Editing an antibody Fv against CopZ

The target was the copper chaperone CopZ from Actinomycetota (residues unprefixed): MAIQKETYPVLGMTCAVCVRKIEKVLEQMEGILEVSVNFASENIRLAYDDQKTGIERISKTIKDIGYELLV

The starting Fv (heavy chain H:, light chain L:, each numbered sequentially): VH: EVQLVESGGGLVQPGGSLRLSCAASGFTFSSNWMNWVRQAPGKGLEWVSYIKRLGGTAYYADSVKGRFTISRDNAKNSLYLQMNSLRAEDTAVYYCARDFFKISRGGVMIGFDYWGQGTLVTVSS VL: DIVMTQSPLSLPVTPGEPASISCRSSQSLQDSHGNNYLDWYLQKPGQSPQLLIYLVSNRFSGVPDRFSGSGSGTDFTLKISRVEAEDVGVYYCMQSVDSFTFGQGTRLEIK

The predicted pose of the binder on its target:
Amino acid sequence: MAIQKETYPVLGMTCAVCVRKIEKVLEQMEGILEVSVNFASENIRLAYDDQKTGIERISKTIKDIGYELLV
Amino acid sequence: EVQLVESGGGLVQPGGSLRLSCAASGFTFSSNWMNWVRQAPGKGLEWVSYIKRLGGTAYYADSVKGRFTISRDNAKNSLYLQMNSLRAEDTAVYYCARDFFKISRGGVMIGFDYWGQGTLVTVSS
Amino acid sequence: DIVMTQSPLSLPVTPGEPASISCRSSQSLQDSHGNNYLDWYLQKPGQSPQLLIYLVSNRFSGVPDRFSGSGSGTDFTLKISRVEAEDVGVYYCMQSVDSFTFGQGTRLEIK
Repeated sequence: MAIQKETYPVLGMTCAVCVRKIEKVLEQMEGILEVSVNFASENIRLAYDDQKTGIERISKTIKDIGYELLV
Repeated sequence: EVQLVESGGGLVQPGGSLRLSCAASGFTFSSNWMNWVRQAPGKGLEWVSYIKRLGGTAYYADSVKGRFTISRDNAKNSLYLQMNSLRAEDTAVYYCARDFFKISRGGVMIGFDYWGQGTLVTVSS
Repeated sequence: DIVMTQSPLSLPVTPGEPASISCRSSQSLQDSHGNNYLDWYLQKPGQSPQLLIYLVSNRFSGVPDRFSGSGSGTDFTLKISRVEAEDVGVYYCMQSVDSFTFGQGTRLEIK
């Protein structure tokens, strides 16, 4: 297994509740180990097991709830 | 059945410290964000802190930031609140509350679906 | 900080009659998708709070359908179509769009 630790910009965060929405949804995904959204800098720090999930699936999940991950 | 049981309340002098515990049962504790909410005697409710399910990031009300620390031990199904530099205004019943967890059509539910019975903290000389 | 203001603060009601509780927020509780982050809680005498309504109008499991919620933006209402003795207690609204803030509470009493 390989643990990936990556930080990406996130578009569409217009309120503080956006942080909680993104964190709750991503934290539910299998293979996600850490999610930290920084509202002020509009980015997300991710730690995940690349044998269980990947950045394409994470990006799709974020898009499904109305935000966009800049990979 | 979901049960949350707080303990560790008591009388403490200003400037003192106290550690609250919440024992969880009847659900998969590690799948839920957890909260502390307090209620001063005869007053309304005030949210204090929450912690995400894996314990990596915690959030605090401004009134307690820097003095209180929320933590969890998922192996023991337990939530904790370390309270330092206590003040008279921290006097309250402290409730452990489970984050309501439901996702629907672009929305994520946020709220407190199950609450413990509370434990009283009195800060007085 | 978002301030939540409830009215009335005290609400005496005759059993069988309707009740209505207002909650106003100092800022919109609506996100960019149209969801409004407003919940209602009931604290019965001597008990811990319990969730009644989430996201404005959704009844939590086991909550009777005489409870209904409505509103959007900054103005929200909880209605009880026919008050029963078991409905006595303090009702709180709560916003969750920016941190968590409760209203000051509305005490419902049987007169």

Every structure and binding outcome here was predicted by modelling, not measured.

Variant 1. In this binder, L:serine 96 to asparagine left predicted binding about the same. In CDR-L3, L:Ser96 had hydrogen-bonded to Arg20 through its backbone, whereas asparagine made no lasting contact. CDR-H3 also lost backbone bonds to Lys21 and Lys24, so the contacts did not explain the tie. The start remained the incumbent.

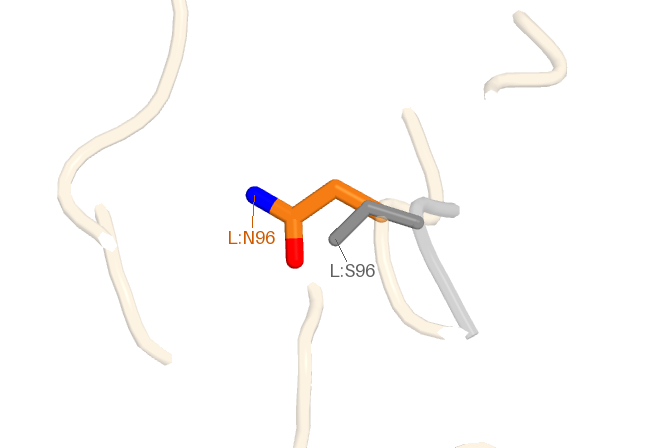
L:serine 96 to asparagine, overlaid, with old side chains gray, new ones orange and target residues blue, though none is near enough here. The close-ups each come from a single predicted structure, whose polar contacts are dashed; only those that persist from model to model count as bonds in the text.

Variant 2. Should H:lysine 52 to histidine, H:isoleucine 110 to alanine, L:serine 96 to alanine and L:phenylalanine 100 to valine be made, recognition was predicted to deteriorate. No reliable pose emerged. H:Lys52 had paired with Glu23, and the other three had touched Arg20, so smaller side chains perhaps left that arginine less supported.

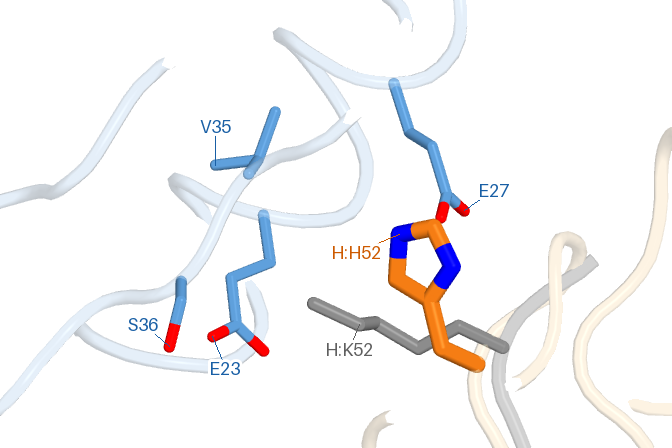
H:lysine 52 to histidine, overlaid near Glu23, Glu27 and Val35.

Variant 3. Checked in silico, H:valine 108 to phenylalanine, L:tyrosine 37 to tryptophan and L:serine 99 to phenylalanine looked like a wash. L:Trp37 reached Lys21 as well as Val17, but H:Phe108 gave up Lys24 and Val25, and L:Phe99 lost the backbone bond to Arg20. Gains and losses possibly cancelled, and the incumbent stayed.

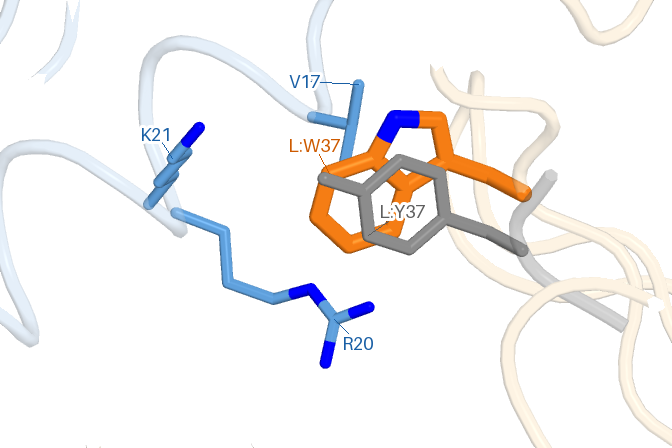
L:tyrosine 37 to tryptophan near Val17, Arg20 and Lys21.

Variant 4. On this prediction, H:serine 31 to glutamine, H:isoleucine 103 to aspartate, L:aspartate 31 to lysine and L:valine 97 to arginine would make binding far weaker. The variant could not be placed confidently. L:Asp31 had formed a salt bridge with Lys21, and L:Val97 had met Val17 and Arg20; positive charges there probably faced repulsion.

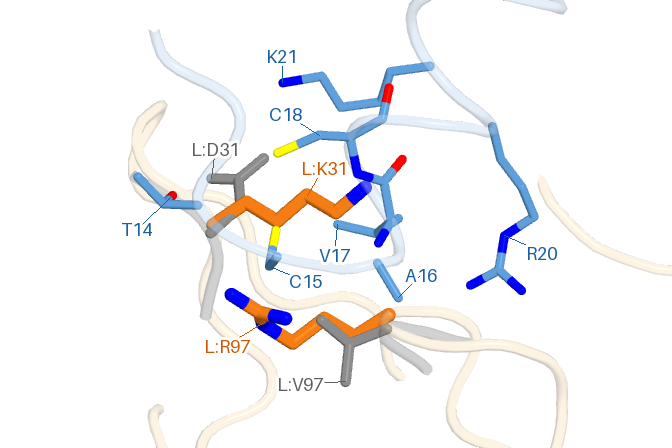
L:valine 97 to arginine and L:aspartate 31 to lysine, overlaid near Val17, Arg20 and Lys21.

Variant 5. In this binder, H:tyrosine 50 to tryptophan, H:arginine 53 to lysine, L:aspartate 31 to tyrosine and L:serine 99 to aspartate reduced predicted binding. The pose was uncertain. The original residues had engaged Arg20, Glu27 and Lys21, and losing the Lys21 salt bridge was again one suspect.

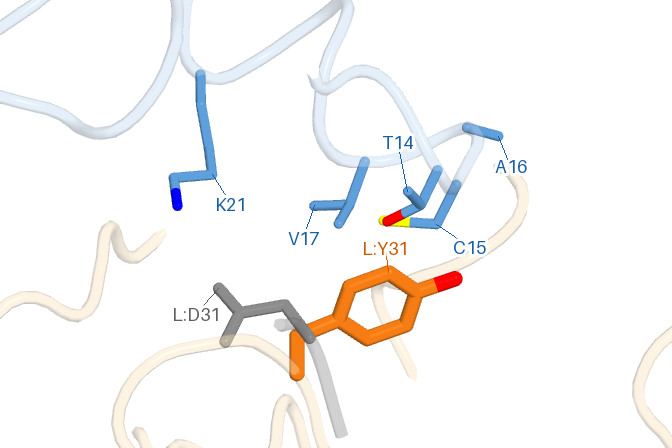
L:aspartate 31 to tyrosine, overlaid near Val17 and Lys21.

Variant 6. With L:aspartate 31 to tryptophan alone, recognition was expected to deteriorate sharply. No dependable pose remained, and this time one CDR-L1 edit was responsible. A bulky, neutral ring presumably could not replace the carboxylate paired with Lys21.

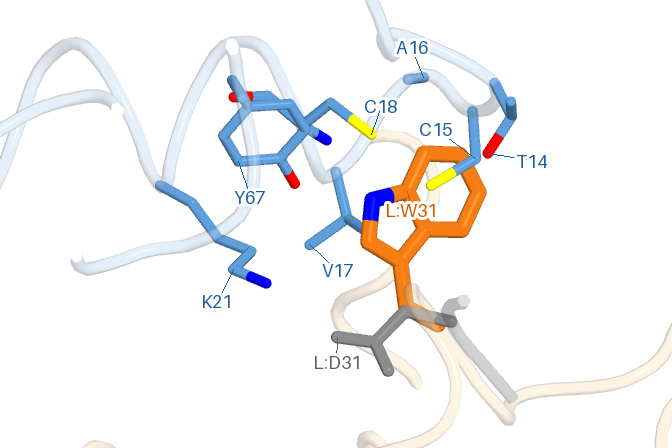
L:aspartate 31 to tryptophan, overlaid near Val17, Lys21 and Tyr67.

Variant 7. In silico, H:aspartate 99 to threonine, H:phenylalanine 101 to isoleucine, H:isoleucine 103 to valine and L:serine 99 to valine looked like a major downgrade. The modelled placement was unreliable. Lys24 had been held by a salt bridge from H:Asp99 and by the ring of H:Phe101, and removing both plausibly mattered.

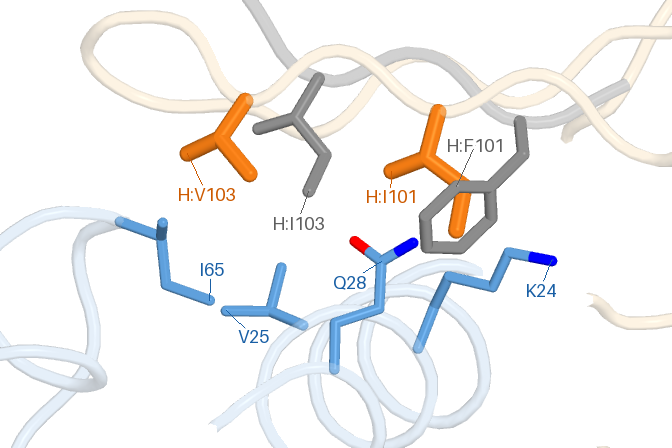
H:phenylalanine 101 to isoleucine and H:isoleucine 103 to valine near Lys24, Val25 and Gln28.

Variant 8. On this prediction, H:phenylalanine 101 to arginine would by itself make binding much weaker. This CDR-H3 ring had lain against Lys24 and Gln28, and no convincing pose survived its loss. A lysine's hydrocarbon stem suits an aromatic neighbour, which arginine probably could not imitate.

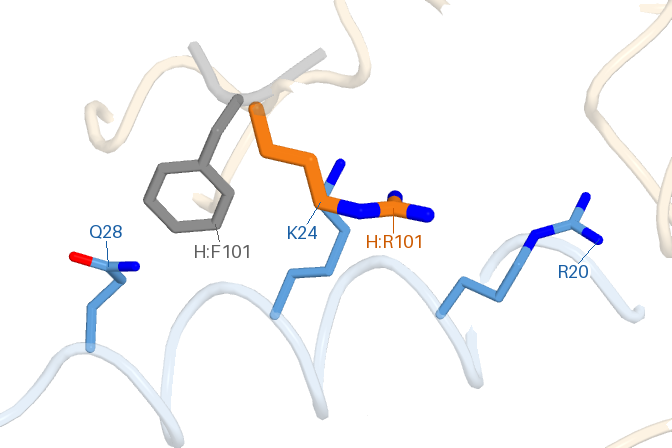
H:phenylalanine 101 to arginine, overlaid near Lys24 and Gln28.

Variant 9. In this binder, H:methionine 109 to valine and L:valine 97 to phenylalanine boosted predicted binding. H:Val109 kept the backbone bond to Lys24. L:Phe97 lost the bond to Arg20 but retained Val17 and reached Cys15. Broader nonpolar contact may have helped, though neither edit was isolated. Both entered the new incumbent.

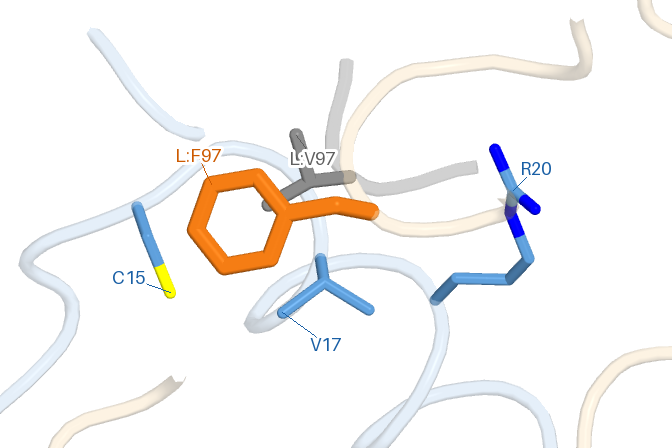
L:valine 97 to phenylalanine near Cys15, Val17 and Arg20.

Variant 10. Should H:isoleucine 103 to lysine, L:aspartate 31 to glycine and L:aspartate 98 to threonine be made, recognition was predicted to deteriorate greatly. No pose was trustworthy. H:Ile103 had grazed Val25 and L:Asp98 had rested on Ala16, but the missing partner for Lys21 seemed the likeliest cause.

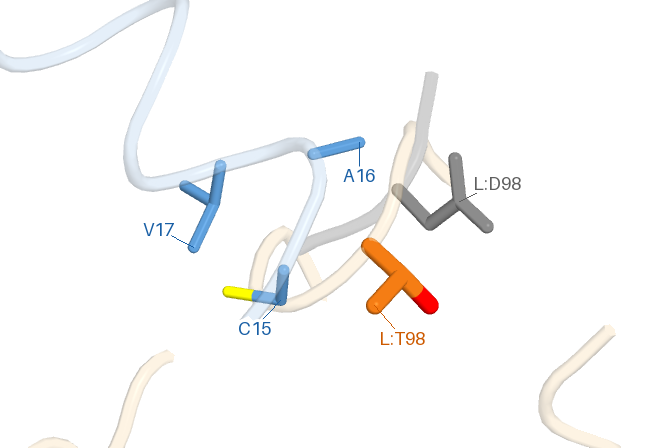
L:aspartate 98 to threonine near Cys15, Ala16 and Val17.

Variant 11. Checked in silico, H:leucine 54 to methionine, H:tyrosine 59 to asparagine, L:phenylalanine 97 to aspartate and L:aspartate 98 to isoleucine looked like a downgrade. The docking was doubtful. H:Tyr59 had hydrogen-bonded to Glu23, and a charge replacing the ring on Cys15 and Val17 probably suited that nonpolar patch poorly.

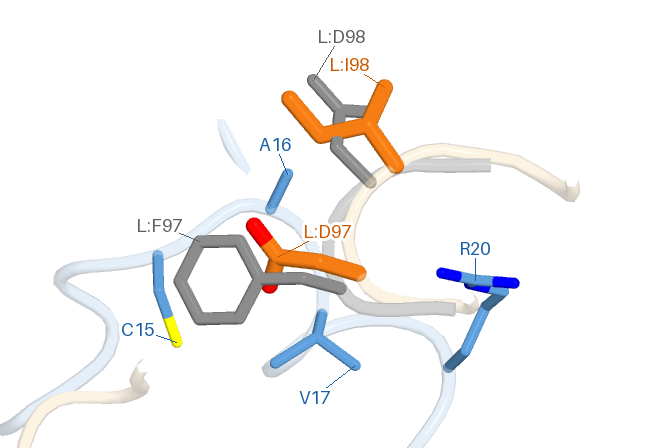
L:phenylalanine 97 to aspartate and L:aspartate 98 to isoleucine near Cys15, Ala16 and Val17.

Variant 12. On this prediction, H:arginine 53 to isoleucine, H:isoleucine 103 to tyrosine, L:histidine 33 to asparagine and L:phenylalanine 100 to tyrosine would make binding stronger. H:Ile53 now bonded Glu27 through its own backbone, and neighbouring H:Leu54 settled against Glu27 and Ile32. H:Tyr103 covered Val25 and Ile65, while L:Asn33 traded contact with Gly66 for a bond to the Ile65 backbone. L:Tyr100 only brushed Arg20. Credit could not be divided, and all four joined the incumbent.

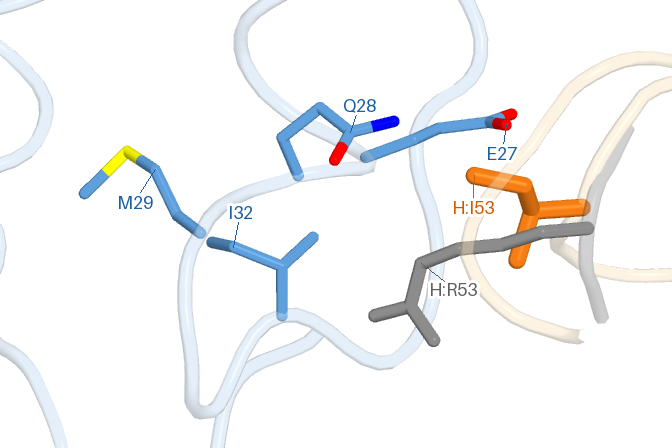
H:arginine 53 to isoleucine near Glu27, Gln28 and Ile32.

Variant 13. In this binder, H:isoleucine 53 to threonine, H:phenylalanine 101 to asparagine, H:tyrosine 103 to phenylalanine and L:serine 99 to tyrosine greatly reduced predicted binding. No firm pose was found. H:Phe101 had spanned Lys24, Val25 and Gln28, and variant 8 made its loss the leading suspect.

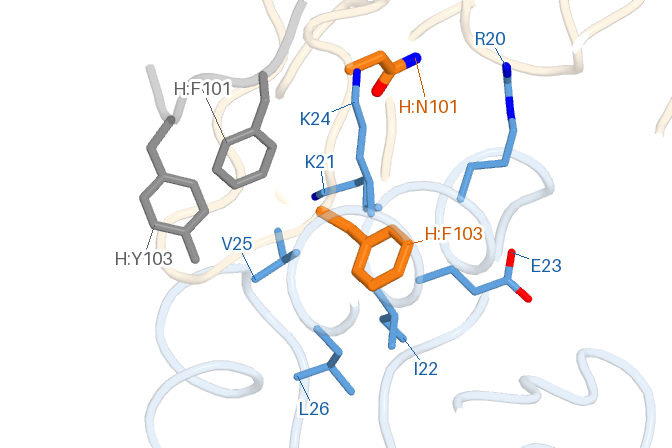
H:tyrosine 103 to phenylalanine and H:phenylalanine 101 to asparagine, overlaid near Lys24 and Val25.

Variant 14. With H:isoleucine 53 to asparagine, H:aspartate 99 to asparagine, H:glycine 106 to leucine and H:isoleucine 110 to histidine, recognition was expected to deteriorate steeply. The pose was unresolved. Neutralising H:Asp99 removed the charge opposite Lys24, and replacing H:Ile110 may have disturbed packing at Arg20.

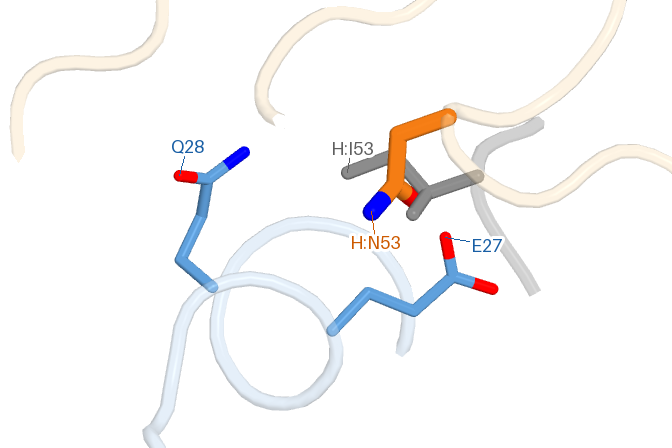
H:isoleucine 53 to asparagine, overlaid near Glu27 and Gln28.

Variant 15. In silico, H:valine 109 to lysine, L:tyrosine 37 to methionine and L:phenylalanine 97 to valine looked like a severe downgrade. No credible pose resulted. The start had tolerated L:Val97, so suspicion fell more on a new positive charge near Lys24, or on losing the L:Tyr37 ring against Val17 and Lys21.

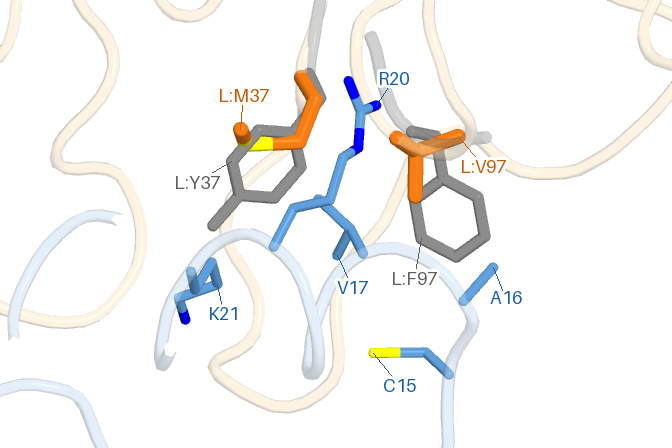
L:phenylalanine 97 to valine and L:tyrosine 37 to methionine, overlaid near Val17 and Lys21.

Variant 16. On this prediction, H:lysine 52 to glutamine would make binding stronger. In CDR-H2, salt bridges to Glu23 and Glu27 gave way to a hydrogen bond with Glu23, while packing on Arg20 shifted from H:Tyr50 to L:Tyr100. The contacts did not readily explain the gain, though a neutral amide may be cheaper to bury. This became the incumbent.

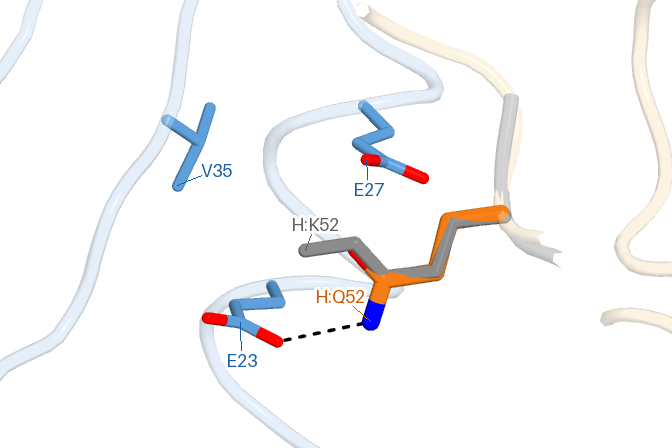
H:lysine 52 to glutamine near Glu23, Glu27 and Val35.

Variant 17. In this binder, H:valine 109 to leucine, H:glycine 111 to aspartate and L:tyrosine 100 to histidine reduced predicted binding. H:Asp111 gained salt bridges to Arg20 and Lys24. However, H:Leu109 and H:Phe100 lost backbone bonds to Lys24, and L:His100 lacked the tyrosine's bond to Arg20. The new charge pairs apparently did not compensate.

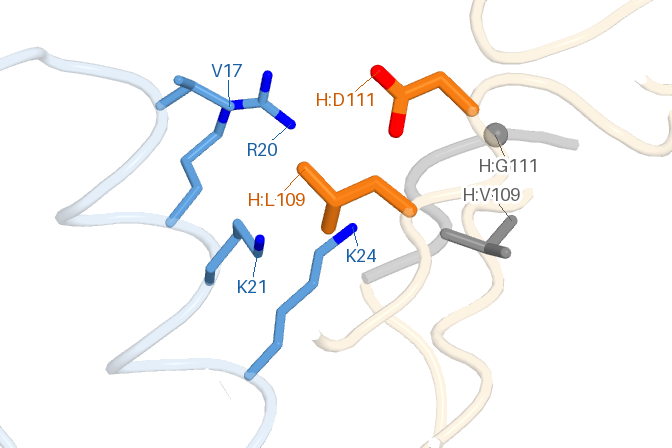
H:valine 109 to leucine and H:glycine 111 to aspartate near Arg20, Lys21 and Lys24.

Variant 18. Should H:isoleucine 53 to threonine, H:threonine 57 to arginine and H:tyrosine 103 to valine be made, recognition was predicted to improve. H:Thr53 added a side-chain hydrogen bond to Glu27. Where threonine had made no stable contact, H:Arg57 paired with Glu23 and bonded the Val35 backbone. H:Val103 merely skimmed Val25 and Ile65, suggesting that the gain came from CDR-H2. All three were kept.

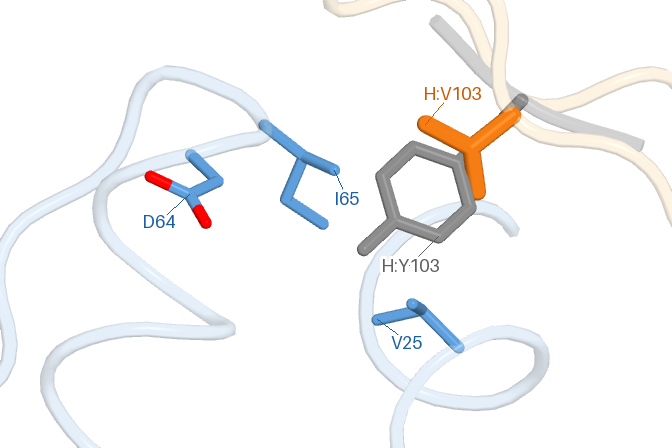
H:tyrosine 103 to valine near Val25, Asp64 and Ile65.

Variant 18 was the best overall, predicted to bind far better than the start, with a moderately confident interface: VH: EVQLVESGGGLVQPGGSLRLSCAASGFTFSSNWMNWVRQAPGKGLEWVSYIQTLGGRAYYADSVKGRFTISRDNAKNSLYLQMNSLRAEDTAVYYCARDFFKVSRGGVVIGFDYWGQGTLVTVSS VL: DIVMTQSPLSLPVTPGEPASISCRSSQSLQDSNGNNYLDWYLQKPGQSPQLLIYLVSNRFSGVPDRFSGSGSGTDFTLKISRVEAEDVGVYYCMQSFDSYTFGQGTRLEIK

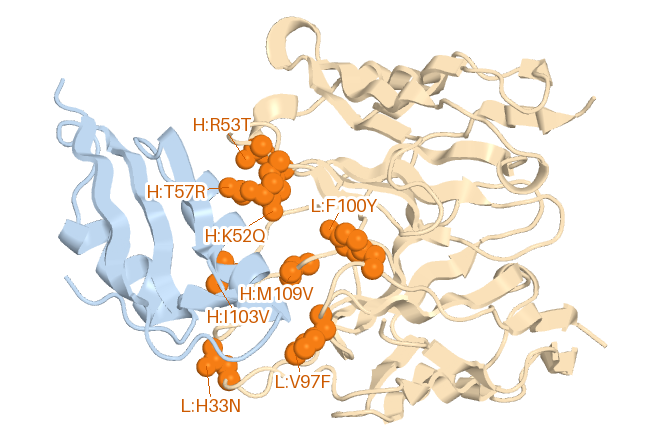
The final complex, with the target pale blue, the binder pale orange and side chains differing from the start as orange spheres.

The predictions favored carboxylates at L:Asp31 and H:Asp99 facing Lys21 and Lys24, and an aromatic ring at H:Phe101 across Lys24, Val25 and Gln28. Single edits supported L:Asp31 and H:Phe101 most directly. Around Cys15 and Val17, they favored the rings of L:Phe97 and L:Tyr37, while H:Trp33, H:Tyr50, H:Ile110 and L:Tyr100 enclosed Arg20. The acidic Glu23 and Glu27 were best served by neutral hydrogen-bond donors at H:Gln52 and H:Thr53, with a positive charge at H:Arg57.

The predictions argued against replacing those two aspartates or H:Phe101, putting a charge on the Cys15 and Val17 patch, adding positive residues beside the target's lysines, or assuming that extra salt bridges would help.